A helical minibinder against a bacterial FMN-binding protein

The target was a bacterial pyridoxamine 5'-phosphate oxidase-related, FMN-binding protein: MKEVVDFLMKSQIQYFATVGTDGKPKVRPFQLMMEEGGKLYFCTSNKKEVFKEVQKQPHVELCASGENFSWLRLKGKVVFSNELTLKAKVLEASPLVKSIYNSPDNPAFEVFYLADAVATIADFSGNPPRTYNL

The starting design was a minibinder of 73 residues: QSRAERELEARRERSGRTFQYLVADILDWFQDGLVKEGLEAMGALYRFYMDNPELYPGNEDAEEVQKRWEALQ

Co-folded model of the target and the binder:
Amino acid sequence: MKEVVDFLMKSQIQYFATVGTDGKPKVRPFQLMMEEGGKLYFCTSNKKEVFKEVQKQPHVELCASGENFSWLRLKGKVVFSNELTLKAKVLEASPLVKSIYNSPDNPAFEVFYLADAVATIADFSGNPPRTYNL
Amino acid sequence: QSRAERELEARRERSGRTFQYLVADILDWFQDGLVKEGLEAMGALYRFYMDNPELYPGNEDAEEVQKRWEALQ
Repeated sequence: MKEVVDFLMKSQIQYFATVGTDGKPKVRPFQLMMEEGGKLYFCTSNKKEVFKEVQKQPHVELCASGENFSWLRLKGKVVFSNELTLKAKVLEASPLVKSIYNSPDNPAFEVFYLADAVATIADFSGNPPRTYNL
Repeated sequence: QSRAERELEARRERSGRTFQYLVADILDWFQDGLVKEGLEAMGALYRFYMDNPELYPGNEDAEEVQKRWEALQ
């Protein structure tokens, strides 16, 4: 768990892939906001197409590049969290993101984590990829 | 290095990491056709750095965000 979180925080941007509402691949930038209780939390606006896409197909995968020619994949099932105190913690994790949404009860502000998450980290060491069941 | 300096460095690092993501995310808002929302987010980033100038990255991406926001006021 700590190695996955450290990788995602250092990579800054994760490229988040979904099945579009048209059944075709879609991808866009996301960023891990925080880890709490063994869950990796992200946020988005419910006005974006990605929100509609994951309502229809919640199974997703993201990738990120790391140091020393390393790369990470993380797959799982999107689960939205409606708990206001949790959403407030996500906003406090980034004052910049908070400047966009202002408060955790902003009707456009959505927070989610990936259920049944599996991460792999690979590099050029010649060792097999490491797998993390989250 | 004092406690205050360490805290500022940590804040700047977090701010810089999130700024890079938010610039990319704003461009994705435009890809979704959410122009008003993307411009509002650009304005929020600009005002954040007006209120916290010590965290301003001062790079080409930040200058472009400012330019776009000002053009739409």

On the target, the site ran from a largely nonpolar helical patch (Pro95, Leu96, Val97, Ser99 and Ile100) to a charged stretch (Lys47, Lys48 and Glu49), taking in Pro29, Phe30, Gln31 and a loop at Gln12. The binder's first helix spanned these regions, while its second lay mainly against the nonpolar patch. All structures and outcomes here were computed, not measured.

In round 1, the binder mutation Ala44Pro was disfavored by the calculation relative to the starting design. Ala44, in the second helix, had rested against target Ser99 and Ile100. The variant could not be placed reliably on the target, but proline lacks a backbone amide hydrogen and probably disturbed the helix.

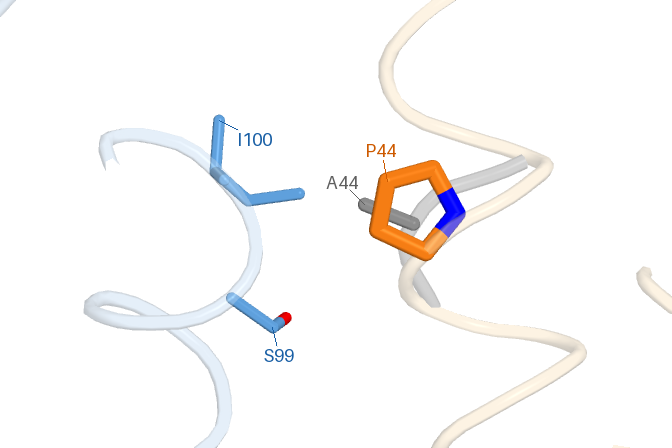
Ala44Pro beside target Ser99 and Ile100, with the old side chain gray, the new one orange and target residues blue. The close-ups each come from a single predicted structure, whose polar contacts are dashed; only those that persist from model to model count as bonds in the text.

Round 2 tried Tyr21Gln and gave a large predicted loss. From the first helix, the tyrosine had lain against target Pro29, Phe30 and Gln31. No dependable complex emerged with glutamine, which presumably could not replace a broad aromatic face on that surface.

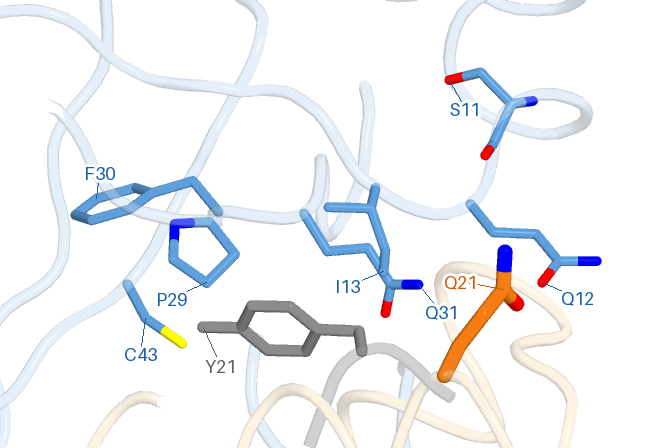
Tyr21Gln, laid onto the earlier design's pose, with target Gln12, Ile13, Pro29, Phe30 and Gln31.

With Leu34Val + Leu45Tyr in round 3, the modelled interaction became much weaker. Leu34, in the loop between the helices, had touched target Lys47 and Lys48, and Leu45 in the second helix had met target Leu96. Valine may have been too short or tyrosine too bulky, but the new contacts were uncertain and neither mutation was tested alone.

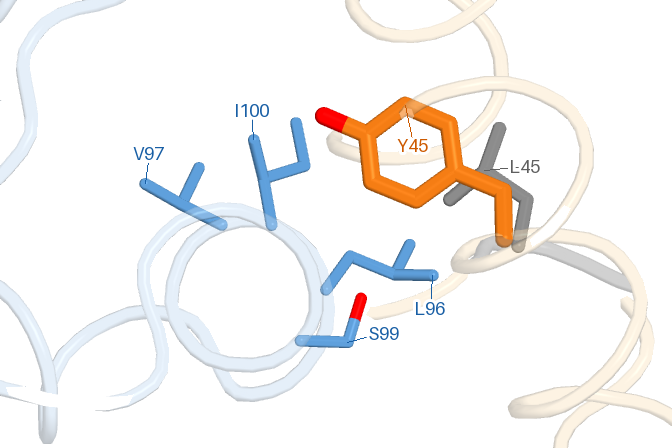
Leu45Tyr with target Leu96, Val97, Ser99 and Ile100.

Arg17Gln + Asp32Tyr, in round 4, was predicted to diminish binding. On the first helix, Arg17 had contacted target Met9 and Gln12 and made a backbone hydrogen bond with Gln31, while Asp32 had hydrogen-bonded to the backbone of target Glu49. Shortening the arginine or exchanging the carboxylate for a ring could have been responsible; the variant's placement was too doubtful to tell.

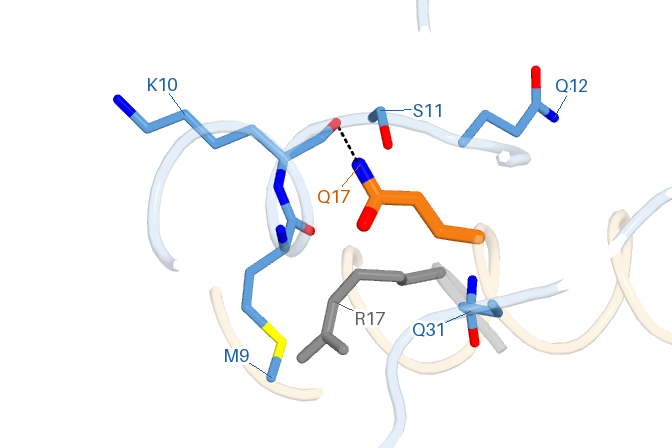
Arg17Gln with target Met9, Lys10, Ser11, Gln12 and Gln31.

Round 5 combined Asp28Leu + Phe48Leu, which the calculation strongly disfavored. Binder Asp28, on the first helix, had adjoined target Arg28 and Pro29 and formed a salt bridge with Lys48. Binder Phe48, on the second, had covered target Pro95, Leu96 and Ser99. The leucines removed a charge and an aromatic surface together, and no trustworthy geometry showed which mattered more.

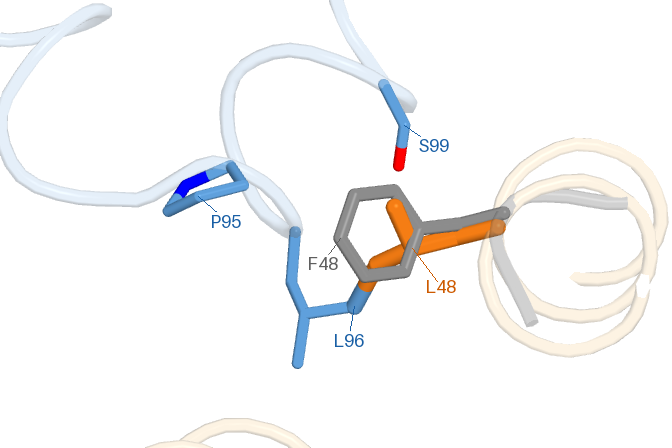
Phe48Leu with target Pro95, Leu96 and Ser99.

In round 6, Arg17Leu + Phe48Tyr brought a predicted loss. Leucine removed a long polar side chain beside target Met9 and Gln12, and tyrosine added a hydroxyl to the ring that had faced target Pro95 and Leu96. Either could have been a mismatch in polarity, although the new contacts remained unresolved.

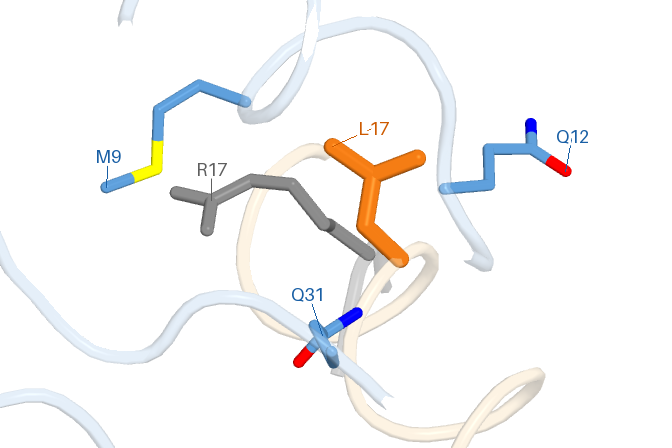
Arg17Leu with target Met9, Gln12 and Gln31.

Tyr21Ile + Asp28Met weakened the modelled interaction in round 7. The pair gave up both the ring against target Pro29 and Phe30 and a carboxylate paired with target Lys48. Aliphatic bulk apparently did not make up for them, and the binder had no well-defined position.

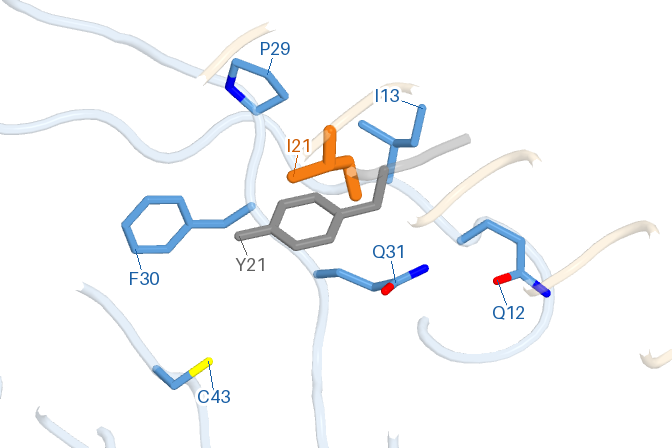
Tyr21Ile with target Gln12, Ile13, Pro29, Phe30 and Gln31.

Round 8 introduced Leu22Trp + Ala44Ser and was disfavored by the calculation. Leu22, on the first helix, had nestled against target Leu96, Val97 and Ile100, the last of which also met binder Ala44. Added bulk or added polarity might have upset this nonpolar packing, but the variant yielded no reliable arrangement to inspect.

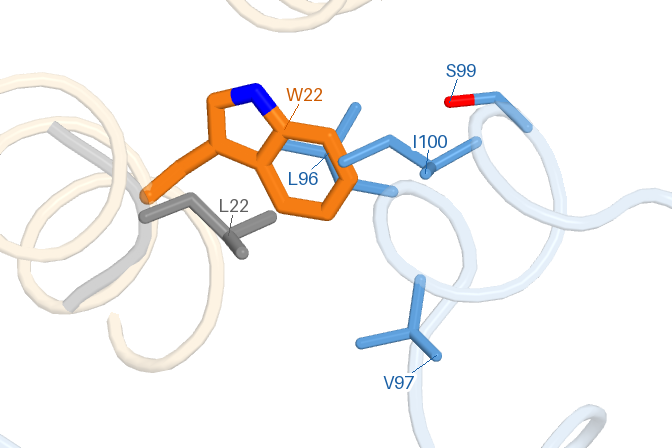
Leu22Trp with target Leu96, Val97, Ser99 and Ile100.

Round 9 tested Leu22Trp alone, and it too was predicted to diminish binding. The serine was therefore not needed for a loss. Although the bound geometry was again uncertain, the indole was probably too large for the space leucine had filled. The starting design remained the running best.

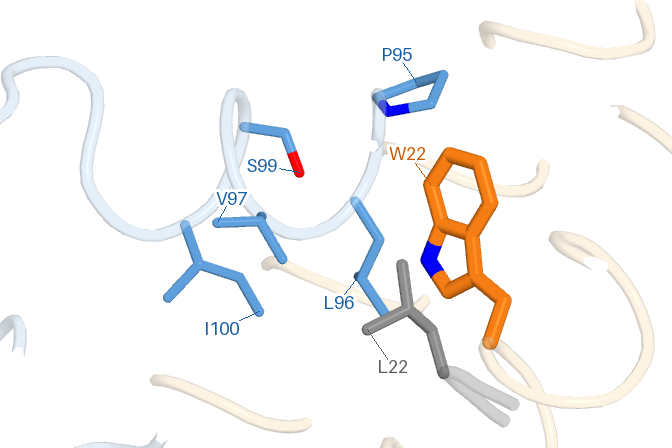
Leu22Trp with target Pro95, Leu96, Val97, Ser99 and Ile100.

In round 10, Gln20His + Asp32Glu produced a predicted gain and became the running best. On the first helix, Gln20 had only grazed target Gln12 and Ile13, whereas histidine settled against Gln12. Binder Glu32 kept the hydrogen bond to the backbone of target Glu49 and also reached Lys48. The added packing may have outweighed the like charge of Glu49 nearby and a lost contact between binder Asp28 and target Arg28, though neither mutation could be credited separately.

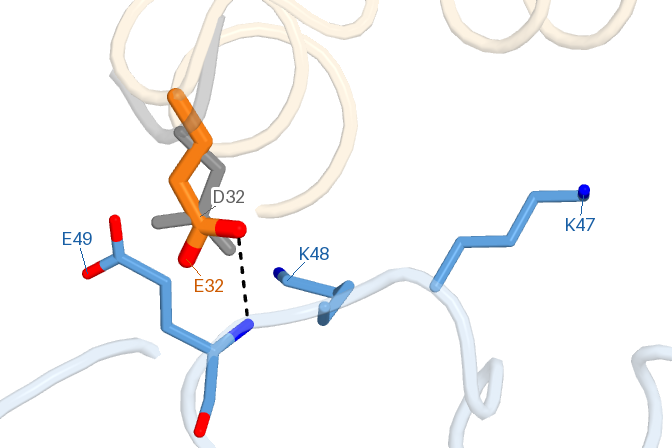
Asp32Glu with target Lys47, Lys48 and Glu49.

Glu32Lys, in round 11, made the modelled interaction much weaker. It removed the carboxylate at the backbone of target Glu49 and introduced a positive charge near target Lys47 and Lys48. Repulsion and a lost hydrogen bond were plausible causes, though no credible complex was obtained.

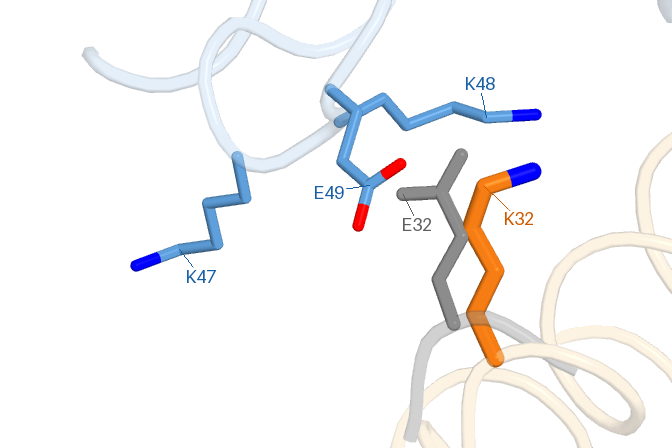
Glu32Lys, laid onto the earlier design's pose, with target Lys47, Lys48 and Glu49.

Round 12 tried Glu32Arg, with another large predicted loss. This variant also lacked a dependable placement. Together, the two basic substitutions suggested that the target's lysines and backbone mattered more here than any chance of pairing with its Glu49 side chain.

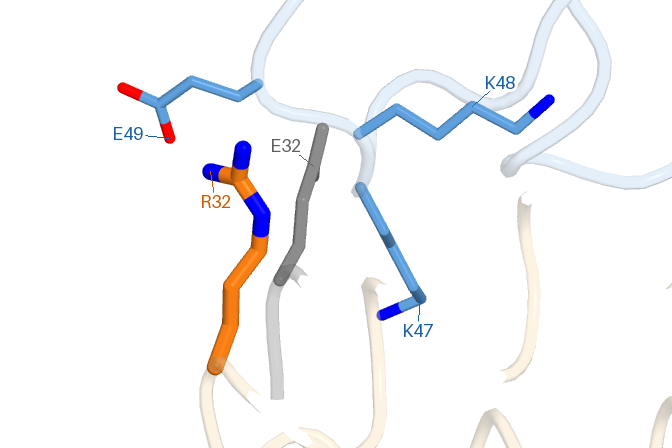
Glu32Arg with target Lys47, Lys48 and Glu49.

Tyr21Phe + Asp25Gln was disfavored by the calculation in round 13. Phenylalanine preserved the ring's contacts and added target Ile13. On the same helix, Asp25 had formed a salt bridge with target Lys48, which glutamine merely brushed. Binder Glu32 gained a bridge to that lysine, while binder Thr18 lost a hydrogen bond to target Gln31. The missing charge was a likely cause, but the missing tyrosine hydroxyl could not be excluded.

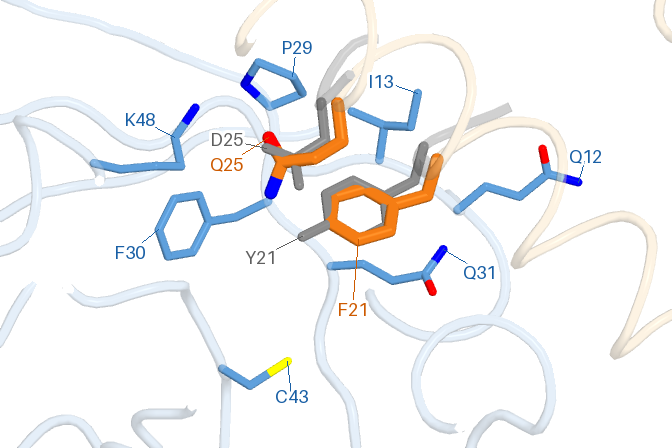
Tyr21Phe + Asp25Gln with target Ile13, Pro29, Phe30, Gln31 and Lys48.

Round 14 paired Thr18Gln + Asp25Leu, which was predicted to diminish binding. On the first helix, Gln18 stayed against target Leu96 and traded the hydrogen bond to Gln31 for one to Ser94. Binder Leu25 lost the salt bridge and scarcely reached target Pro29. Binder Glu32 again paired with target Lys48, so both rounds hinted that this bridge was no substitute for that of Asp25.

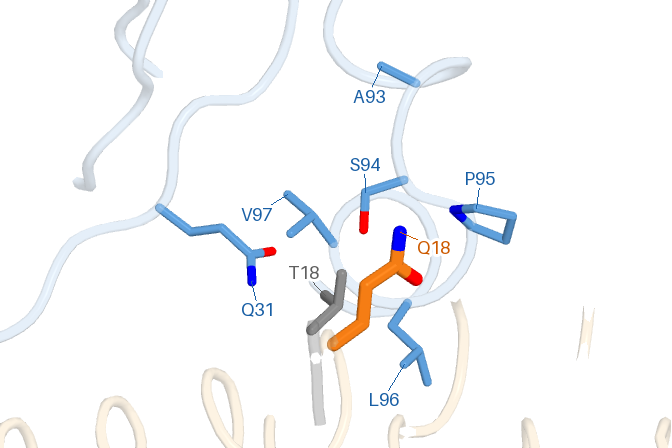
Thr18Gln with target Gln31, Ser94, Pro95 and Leu96.

In round 15, His20Asn + Tyr56Phe was predicted to boost binding greatly, and both mutations entered the running best. Asparagine kept the contact with target Gln12 and added a hydrogen bond to it. In a binder loop, Tyr56 had made no consistent contact, whereas phenylalanine lay against target Leu96. Binder Phe19 also met that leucine, and binder Tyr49 left it. The gain could have come from the hydrogen bond, the more nonpolar cover over Leu96, or both.

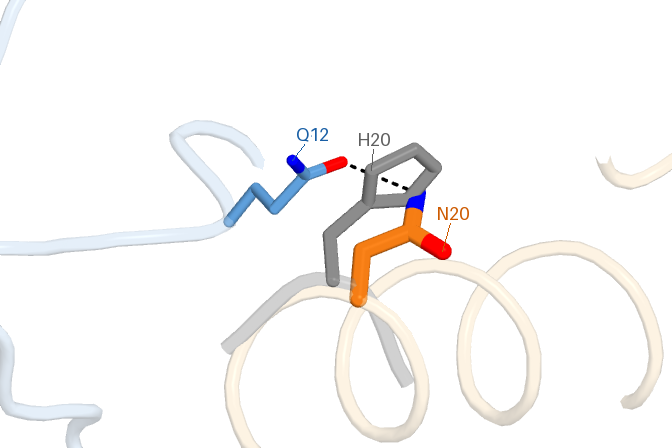
His20Asn with target Gln12.

Phe19Ser + Glu37Asp gave a large predicted loss in round 16. Serine removed the first-helix ring that had touched target Leu96, and aspartate shortened a second-helix side chain that had formed a salt bridge with target Lys47. With the variant's position unresolved, both lost packing and insufficient reach remained possible.

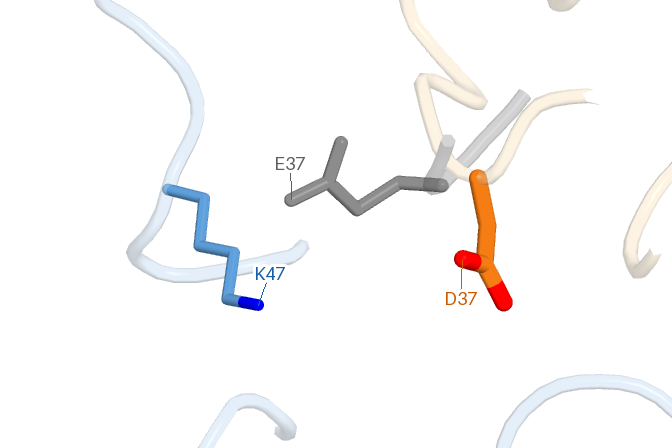
Glu37Asp, laid onto the earlier design's pose, with target Lys47.

Round 17 brought Phe19Trp + Phe48Trp, and the modelled interaction became much weaker. Binder Trp19 still met target Leu96, and binder Trp48 still met target Pro95 and Leu96, just as the phenylalanines had. The contacts did not explain this result.

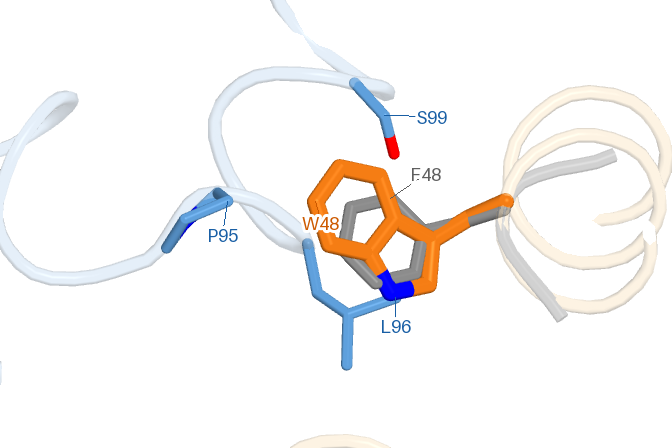
Phe48Trp with target Pro95, Leu96 and Ser99.

In round 18, Trp29Asp was favored by the calculation and was kept. The first-helix tryptophan had leaned on target Ser45 and Lys48, whereas aspartate formed a salt bridge with the lysine. Binder Asp28 gave up its own bridge and rested on target Pro29, and binder Glu32 no longer packed against Lys48. A complementary charge seemed to suit this spot better than a large ring.

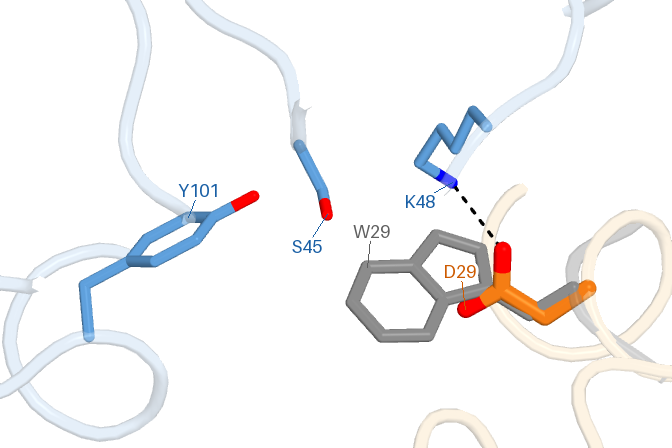
Trp29Asp with target Ser45, Lys48 and Tyr101.

The best design overall carried Gln20Asn + Trp29Asp + Asp32Glu + Tyr56Phe, a large predicted gain over the start: QSRAERELEARRERSGRTFNYLVADILDDFQEGLVKEGLEAMGALYRFYMDNPELFPGNEDAEEVQKRWEALQ

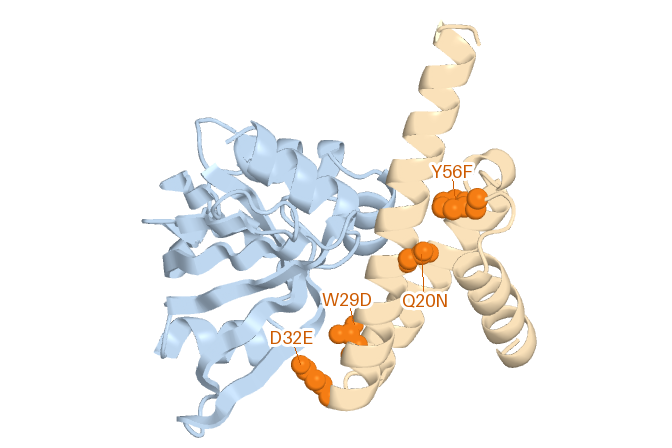
The whole final complex, with the target pale blue, the binder pale orange and side chains that differ from the start as orange spheres.

The predictions favored a binder that covered the target's Leu96 and Ile100 patch with closely fitting nonpolar side chains: leucine at 22, phenylalanines at 19, 48 and 56, and small alanines at 41 and 44. They also favored an aromatic ring at binder position 21 against target Pro29 and Phe30, with the short polar side chains of binder Thr18 and Asn20 hydrogen-bonding to target Gln31 and Gln12. Opposite the charged stretch they favored acids, with binder Asp25 and Asp29 bridging target Lys48 and binder Glu32 meeting the backbone of target Glu49. Several of these preferences rested only on paired mutations or modelled contacts. The clearest things to avoid, each tested alone, were a positive charge at binder position 32, glutamine at 21, tryptophan at 22 and proline within the helix at 44.